# Swaps on a helical minibinder against a HEAT repeat protein

The target is a HEAT repeat domain-containing protein from Nostocales, possibly one domain of a longer chain. HEAT repeats are built from paired helices that stack side by side. The binder is an 83-residue minibinder that meets the target with two helices, called helix 1 and helix 2 here.

Target sequence: MLQLAPTDSVAIVASFLFDPKEQICELAALTLGESRLEEAFDLLRNCWQQTRNVELRGTLLLAIGMLRQDKAIDYLISIVAQGKDIDAKDAIAALAIYREDRELWQRVDQASKQRANQ

Starting design: MSEEEEEEEERRERKLREFRKLRDKFDELIDDYSARYDEISERARSAGGDDPDRIRREREELKAEFRRKIRETLRRVEEIQKQ

Modelled complex:
């Protein structure tokens, strides 16, 4: 899809999210997360949903957290509440950069308690 | 072909050449990263007694180095697009 300046950069980095070498996928995911580009969330989420590699899934959630976008945070919190145990643990780790945000961390704690009551 | 059409075609061709250079640059960065990552992994498997904390730090430093290089390359893409 034709895009403005940041979108061309996203396309270049995103092309490596599905590289056969895991370390390349990891580098691409972290680069996208650090970029904070609006388009990065959908790319990272789609990759996370298709990837079965446990370590890469954790890195993808970390990258999603690095975006500092409301939709990315909401997605991670939903995984804390309703995801598989491994994914919930990784989502909490990805949200750790927001530990100083009391309101957000209350949401994380709430999601964790909701999970424990299941 | 008008003078305006020739200028637009030249501009398009320059941008295409610059895009190819940046893609080649990314491929080179990816290859260098992969090779150096594999080198660290090889030393970690060695019976030479490398400290696990040192291996972890080397990997993190390598990731940070290449993220910086990738960011610089992306900045150049943005400069080309601004004219």

The site on the target is mostly a nonpolar strip made by Ile12, Val13, Phe16, Ile24, Leu27 and Leu30. Polar and charged residues border it, including Ser9, Lys21, Gln23, Glu26, Thr31 and Glu34. In the starting design, the binder's Phe26, Ile30, Tyr33, Phe66, Ile70 and Leu74 cover the strip, while its Lys63, Arg67 and Arg71 pair with target glutamates.

Every structure and every outcome on this page is computed; nothing here has been measured.

## Trial 1: V77M

Q: Val77 sits on helix 2 of the starting design. What does the swap V77M do?

A: Predicted binding is improved, so Met77 is carried forward. Val77 only grazes the target's Ser9 and Ile12, whereas Met77 rests firmly against Ile12. Elsewhere, the binder's Arg23 also reaches Ile12, the Tyr33 side chain hydrogen-bonds to the backbone of Gln23, and Asp38 forms a salt bridge with Lys21. A likely reason is that the longer nonpolar side chain covers more of nonpolar Ile12.

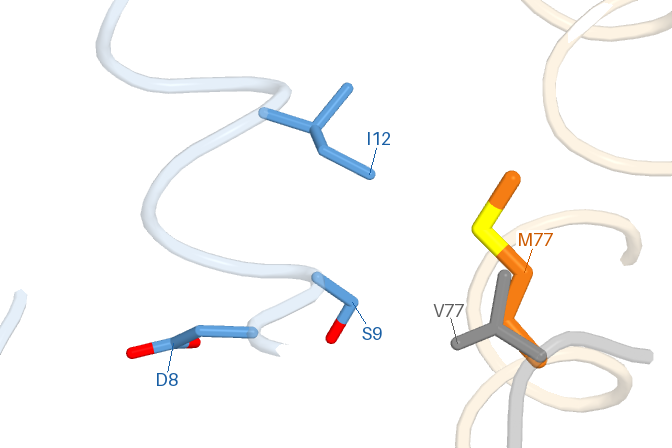
Close-up of V77M near the target's Asp8, Ser9 and Ile12, with the old side chain in gray, the new one in orange and target residues in blue. Only one of the repeated predictions is pictured each time, with dashes for its possible hydrogen bonds; only those that persist from model to model count as bonds in the text.

## Trial 2: F19V, R20Q, S34E, R67N

Q: Three swaps on helix 1 (F19V, R20Q, S34E) and one on helix 2 (R67N) are made together. How does the group fare?

A: It comes out behind the best design so far in the prediction and is set aside. Phe19 had been touching the target's Thr7, Ser34 hydrogen-bonding to Lys21 and Gln23, and Arg67 lying on Leu30 while pairing with Glu34; Arg20 had no lasting contact. With all four changed, the model finds no binding arrangement it can trust. The contacts do not show which swap is to blame.

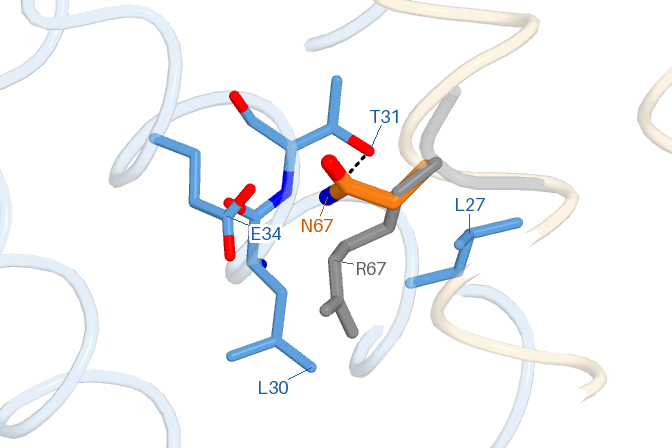
Close-up of R67N near the target's Leu27, Leu30, Thr31 and Glu34.

## Trial 3: F19L, D27N, S34A, R67E

Q: This trial revisits three of those positions with other residues, F19L, S34A and R67E, and adds D27N on helix 1. What is the result?

A: Predicted affinity is much lower, and the best design so far stays in place. Asp27 had only brushed the target's Phe16, while the other three residues had the contacts described in trial 2. No dependable pose remains to show what replaces them. R67E puts a negative charge where Arg67 had faced the target's Glu34, so repulsion may contribute, though the trial does not isolate it.

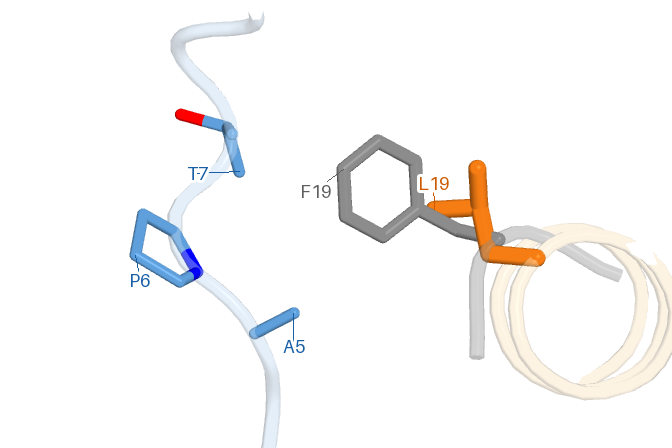
Close-up of F19L near the target's Ala5, Pro6 and Thr7, with the variant laid onto the earlier design's pose.

## Trial 4: K63V, R67Y, Q81Y

Q: Three helix 2 residues change at once: K63V, R67Y and Q81Y. Where does this leave the design?

A: It ranks far lower than the best design so far and is dropped. Lys63 had formed a salt bridge with the target's Glu26, Arg67 had paired with Glu34, and the side chain of Gln81 had hydrogen-bonded to the backbone of Thr7. The model no longer places the binder with confidence. Valine has no charge to offer Glu26, which may be part of the problem, but the three swaps cannot be separated.

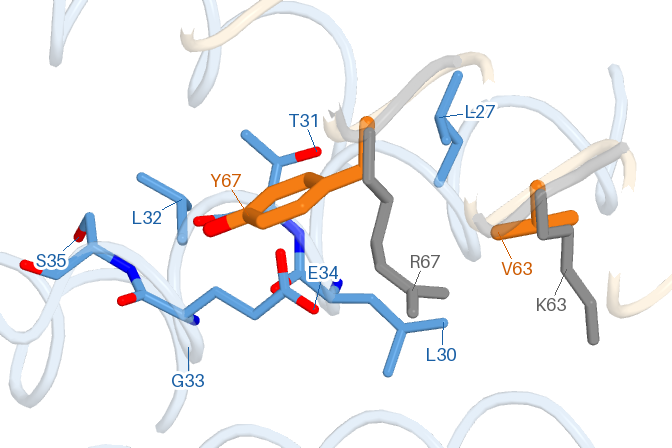
Close-up of R67Y and K63V near the target's Leu27, Leu30, Thr31 and Glu34, with the variant laid onto the earlier design's pose.

## Trial 5: F19M

Q: Here position 19, on helix 1, is changed alone, by F19M. Does it matter?

A: Predicted binding is essentially unchanged, and Phe19 is kept. Met19 loses the contact with the target's Thr7. Two hydrogen bonds also disappear, one from Tyr33 to the backbone of Gln23 and one from Glu78 to Ser9. Since the prediction hardly moves, the Phe19 contact probably contributes little.

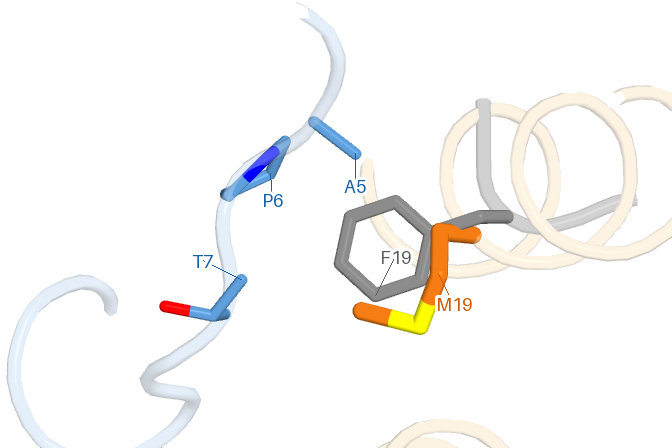
Close-up of F19M near the target's Ala5, Pro6 and Thr7.

## Trial 6: R20V, Y33I, S34Y

Q: Three helix 1 swaps, R20V, Y33I and S34Y, go in together. What follows?

A: Predicted affinity decreases sharply, and none of the three is retained. Tyr33 had packed against the target's Gln23 and Leu27 and hydrogen-bonded to the backbone of Gln23. Its neighbor Ser34 had hydrogen-bonded to Lys21 and Gln23, while Arg20 had touched nothing consistently. The variant has no reliable pose. Isoleucine lacks tyrosine's aromatic ring, which may hurt at position 33, but the swaps were not tested apart.

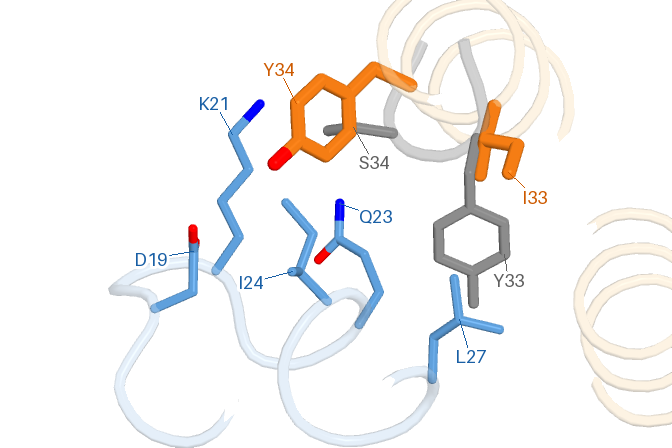
Close-up of S34Y and Y33I near the target's Lys21, Gln23, Ile24 and Leu27, with the variant laid onto the earlier design's pose.

## Trial 7: F26L

Q: Phe26, on helix 1, faces the nonpolar strip. What happens with the single swap F26L?

A: The design ranks higher than before, and Leu26 becomes part of the best design so far. The contacts do not explain why. Phe26 had packed on the target's Ile12, Val13 and Phe16, while Leu26 touches only Ile12 and Val13, and lightly. The Tyr33 hydrogen bond to the backbone of Gln23 and the contact between Met77 and Ile12 are lost as well.

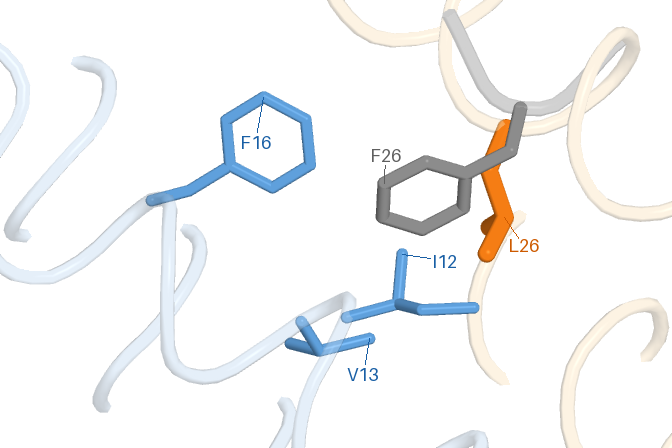
Close-up of F26L near the target's Ile12, Val13 and Phe16.

## Trial 8: D38R

Q: Asp38 lies on helix 1, toward the polar edge of the site. How does the prediction respond to D38R?

A: Very badly: predicted binding is strongly reduced, and Asp38 stays. It had formed a salt bridge with the target's Lys21. Arginine reverses the charge, so the likely cause is that two positive side chains now repel each other. The model does not settle on a credible pose for the variant, and with a single swap the drop belongs to this position.

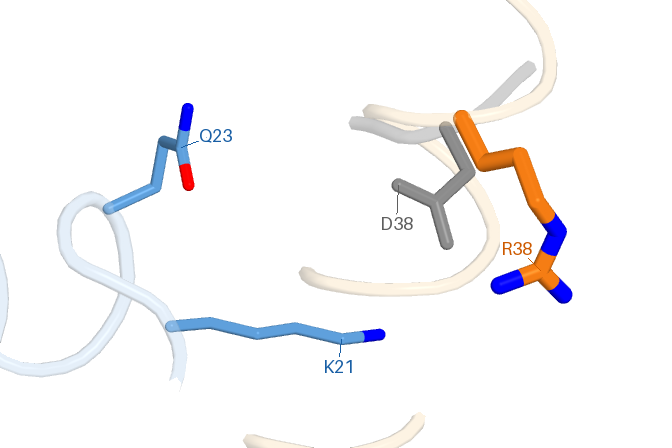
Close-up of D38R near the target's Lys21 and Gln23.

## Trial 9: D51R, R59K, R67A, R71V

Q: One loop swap, D51R, joins three on helix 2: R59K, R67A and R71V. What does the set do?

A: It comes out ahead in the prediction, and all four swaps are carried forward. Residues 51 and 59 have no steady target contact before or after. Arg67 and Arg71 had both paired with the target's Glu34. Now Ala67 rests on Leu30, and Val71 packs against Thr31, Glu34 and Ser35. Lys63 gains contact with Leu30, and the Tyr33 hydrogen bond to the Gln23 backbone returns. Small nonpolar side chains may suit this stretch, although the credit cannot be divided among the four.

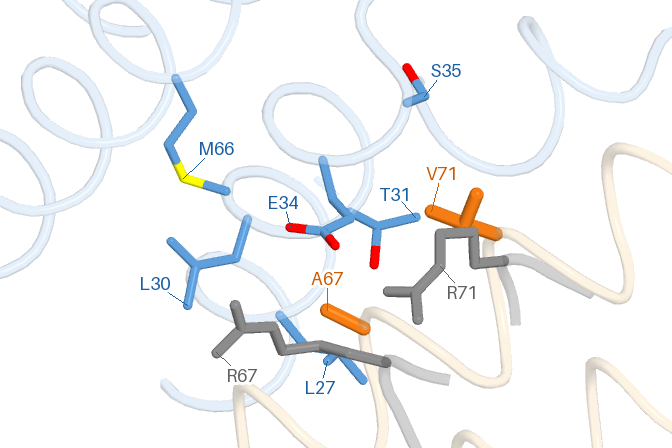
Close-up of R67A and R71V near the target's Leu30, Thr31, Glu34 and Ser35.

## Trial 10: Y37P

Q: Tyr37 is on helix 1. What does Y37P do by itself?

A: Predicted affinity is far lower, and Tyr37 remains. Its side chain had packed on the target's Gln23, and the variant yields no trustworthy pose. Proline disrupts helices, so damage to helix 1 is a likely cause, along with the loss of the aromatic side chain.

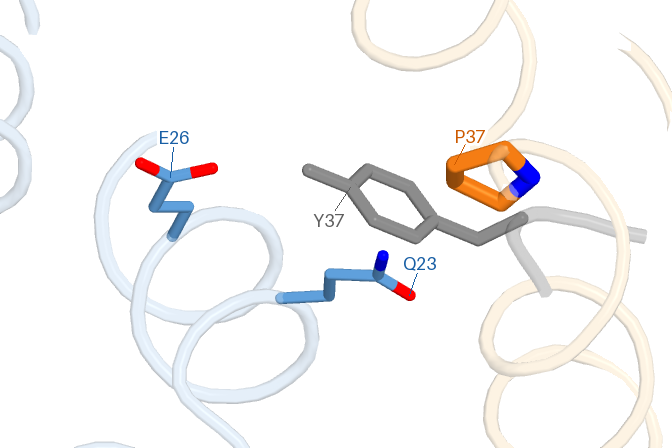
Close-up of Y37P near the target's Gln23 and Glu26.

## Trial 11: M1G, Y33F, E78R

Q: This trial combines M1G at the start of the chain, Y33F on helix 1 and E78R on helix 2. How does it compare?

A: Predicted binding is improved, and the trio joins the best design so far. Residue 1 touches nothing in either version. Phe33 gives up the hydrogen bond to the Gln23 backbone but still packs on the target's Gln23, Ile24 and Leu27. Glu78 had hydrogen-bonded to Ser9; Arg78 instead packs on Val10 and Leu37 and forms a salt bridge with Glu39. Leu74 gains Val10 and Gln81 gains a hydrogen bond to Ser9, while Ile30, Ser34 and Asp38 each lose a contact. Arginine's positive charge suits Glu39, a plausible but unisolated source of the gain.

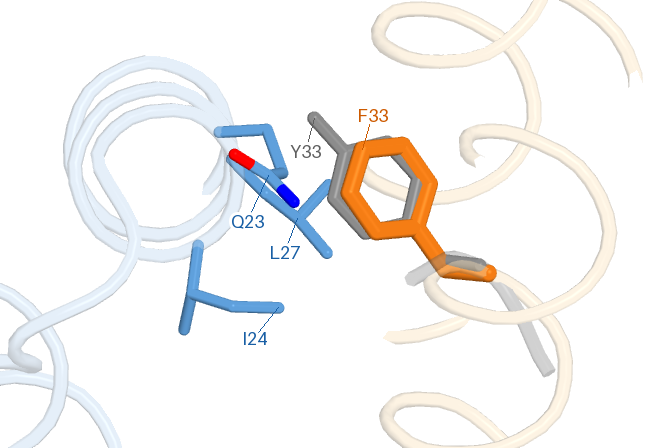
Close-up of Y33F near the target's Gln23, Ile24 and Leu27.

## Trial 12: D38F, L74I, R78Q

Q: D38F on helix 1 is combined with L74I and R78Q on helix 2. What is the outcome?

A: The design ranks much lower, and all three swaps are rejected. Asp38 had been only lightly touching the target's Gln23 by this point. Leu74 had packed on Ser9, Val10 and Val13, and Arg78 had held its salt bridge with Glu39. No convincing pose survives. Glutamine carries no charge to pair with Glu39, which may play a part, but the trial cannot single out one swap.

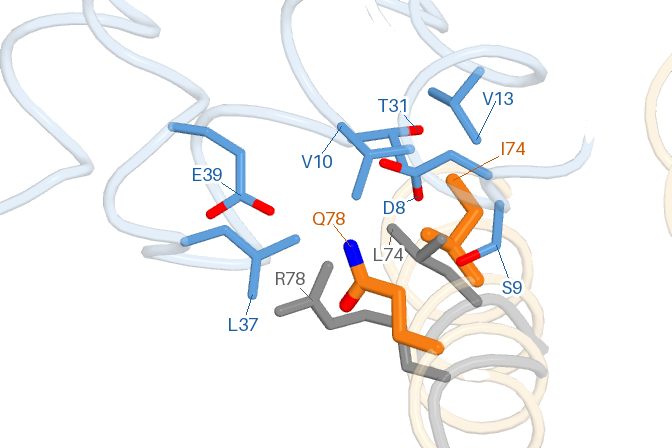
Close-up of L74I and R78Q near the target's Ser9, Val10, Val13, Leu37 and Glu39, with the variant laid onto the earlier design's pose.

## Trial 13: K25E, L26F, I30V

Q: Three helix 1 swaps are tried together: K25E, L26F, which restores the original phenylalanine, and I30V. Does the prediction move?

A: Barely; predicted affinity is about the same, and the best design so far stands. Position 25 has no steady contact either way. Phe26 again covers the target's Ile12, Val13 and Phe16, but Val30 only skims Ile24 where Ile30 had packed on Phe16. Phe66 also loses Leu27, while Arg68 gains Glu34. These gains and losses may roughly cancel.

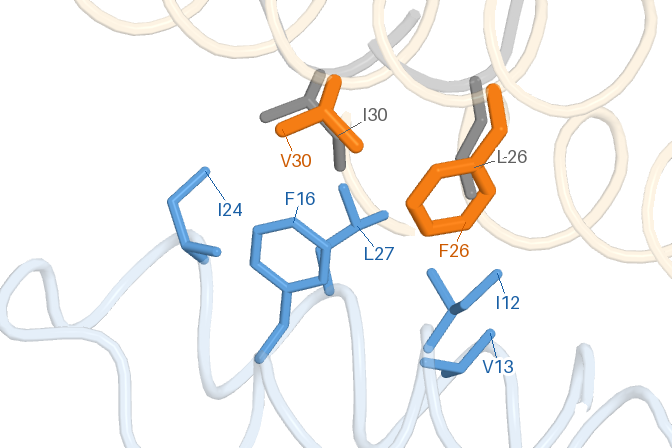
Close-up of L26F and I30V near the target's Ile12, Val13, Phe16 and Ile24.

## Trial 14: S34D

Q: Ser34 on helix 1 is changed alone, by S34D, near the target's Lys21. What changes?

A: Predicted binding stays level, so Ser34 is kept. Serine had only grazed Ile24. Aspartate packs on Lys21 and Ile24, forms a salt bridge with Lys21 and hydrogen-bonds to Gln23. Ile30 and Asp38 pick up contacts too. The modelled contacts look richer, yet they do not explain why the prediction fails to rise.

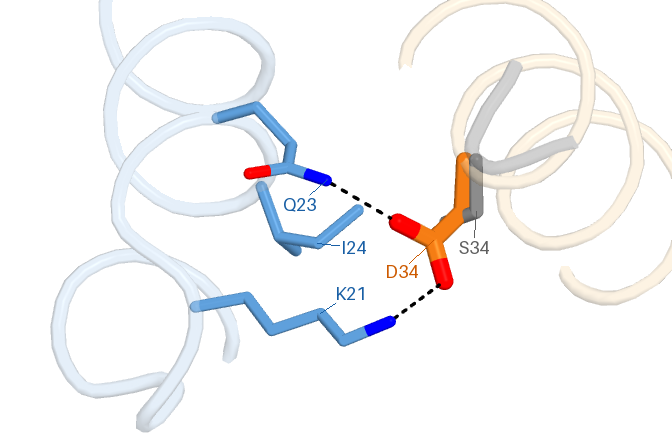
Close-up of S34D near the target's Lys21, Gln23 and Ile24.

## Trial 15: I30V

Q: Now I30V is tested without companions on helix 1. Is there an effect?

A: None to speak of: the two versions rank about equally, and Ile30 remains. Ile30 packs on the target's Phe16; Val30 packs on Phe16 and Ile24, and Ser34 gains a hydrogen bond to Lys21. Both residues are nonpolar, which probably makes them interchangeable here.

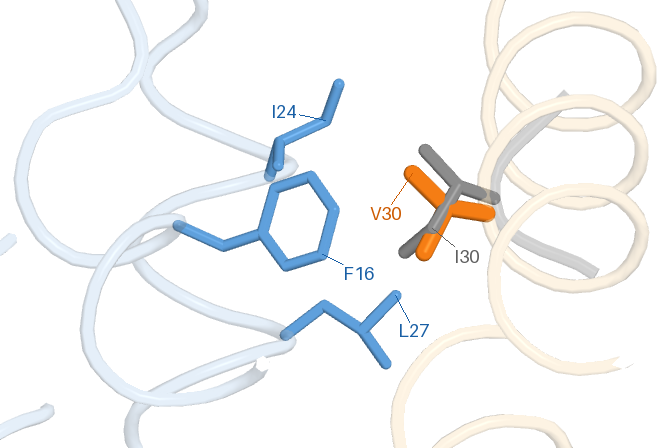
Close-up of I30V near the target's Phe16, Ile24 and Leu27.

## Trial 16: A64H

Q: Ala64 is a helix 2 residue without a steady target contact. What does A64H bring?

A: Predicted affinity is effectively the same, and Ala64 is retained. His64 packs on the target's Leu30, and the binder's Arg68 comes to rest on Glu34. Histidine is a polar partner for a nonpolar leucine, which may be why the extra contact adds so little.

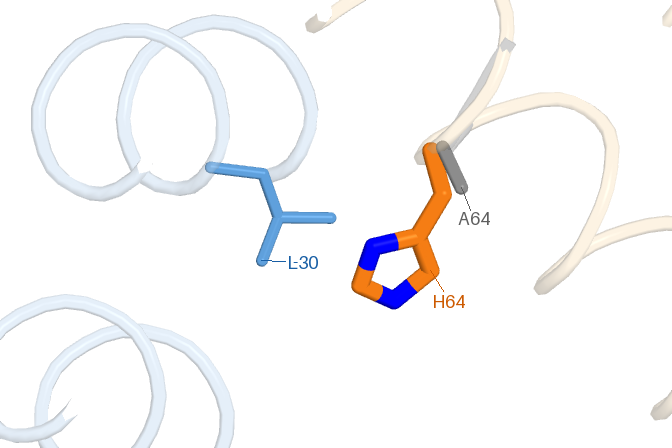
Close-up of A64H near the target's Leu30.

## Trial 17: R75N

Q: Arg75 is near the target's Glu34 and Ser35, on helix 2. What does R75N do?

A: The prediction is unmoved, and Arg75 stays. Arginine had barely reached Glu34 and Ser35, and the shorter asparagine has no steady contact at all. With so little contact to lose, a flat result is unsurprising.

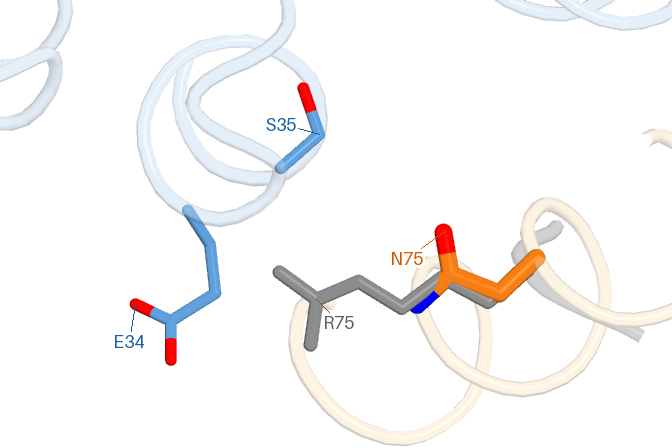
Close-up of R75N near the target's Glu34 and Ser35.

## Trial 18: L26K, Y37H, A67V

Q: L26K and Y37H on helix 1 are paired with A67V on helix 2. How does this combination do?

A: It falls far behind in the prediction and is not adopted. Leu26 had packed on the target's Ile12, Tyr37 on Gln23, and Ala67 on Leu30 and Thr31. The model offers no pose worth trusting. L26K sets a positive charge against nonpolar Ile12, a likely but unproven contributor, since the three swaps came together.

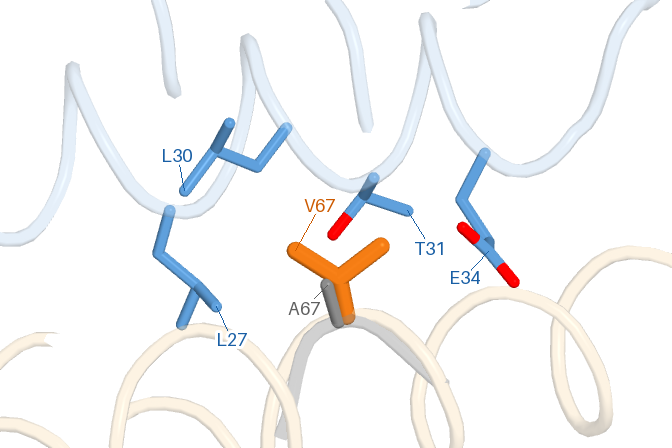
Close-up of A67V near the target's Leu27, Leu30, Thr31 and Glu34, with the variant laid onto the earlier design's pose.

## The overall best design

The best design overall is the one from trial 11. It carries V77M, F26L, D51R, R59K, R67A, R71V, M1G, Y33F and E78R, and its predicted binding is far better than that of the starting design.

Final design: GSEEEEEEEERRERKLREFRKLRDKLDELIDDFSARYDEISERARSAGGDRPDRIRREKEELKAEFARKIVETLRRMREIQKQ

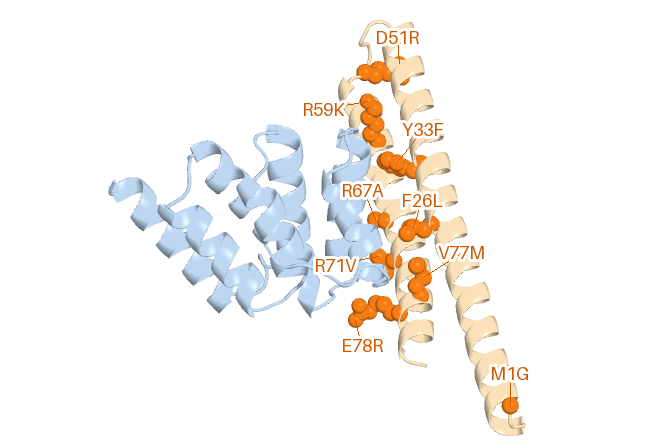
The whole final complex, with the target in pale blue, the binder in pale orange and the side chains that differ from the start as orange spheres.

## What this target wants from a binder

Q: Which binder positions carry the interface, and what should each one hold?

A: The predictions favor two helices with nonpolar side chains facing the strip. On helix 1, position 26 accepts leucine, which ranks above phenylalanine when tested alone; lysine there appears only in a failed group. Position 30 takes isoleucine or valine equally well. Position 33 does well with an aromatic residue, and position 37 is best left as tyrosine. On helix 2, Phe66, Ile70 and Leu74 cover Leu27, Thr31, Ser9, Val10 and Val13 in the final model, and methionine at 77 is favored over valine.

Charge matters at the edges. Asp38 should not become arginine, close to the target's Lys21. Lys63 opposite Glu26 and Arg78 opposite Glu39 look worth keeping, though both were tested only in groups. Alanine at 67 and valine at 71 belong to a successful group, so salt bridges to Glu34 do not seem essential.

Q: What is best avoided?

A: The predictions speak most clearly against proline at 37 and arginine at 38, each of which fails alone. Groups that replace several contact residues at once also tend to fail, without showing which swap is responsible. Finally, added contacts are no guarantee: S34D and A64H both gain them, and neither improves the prediction.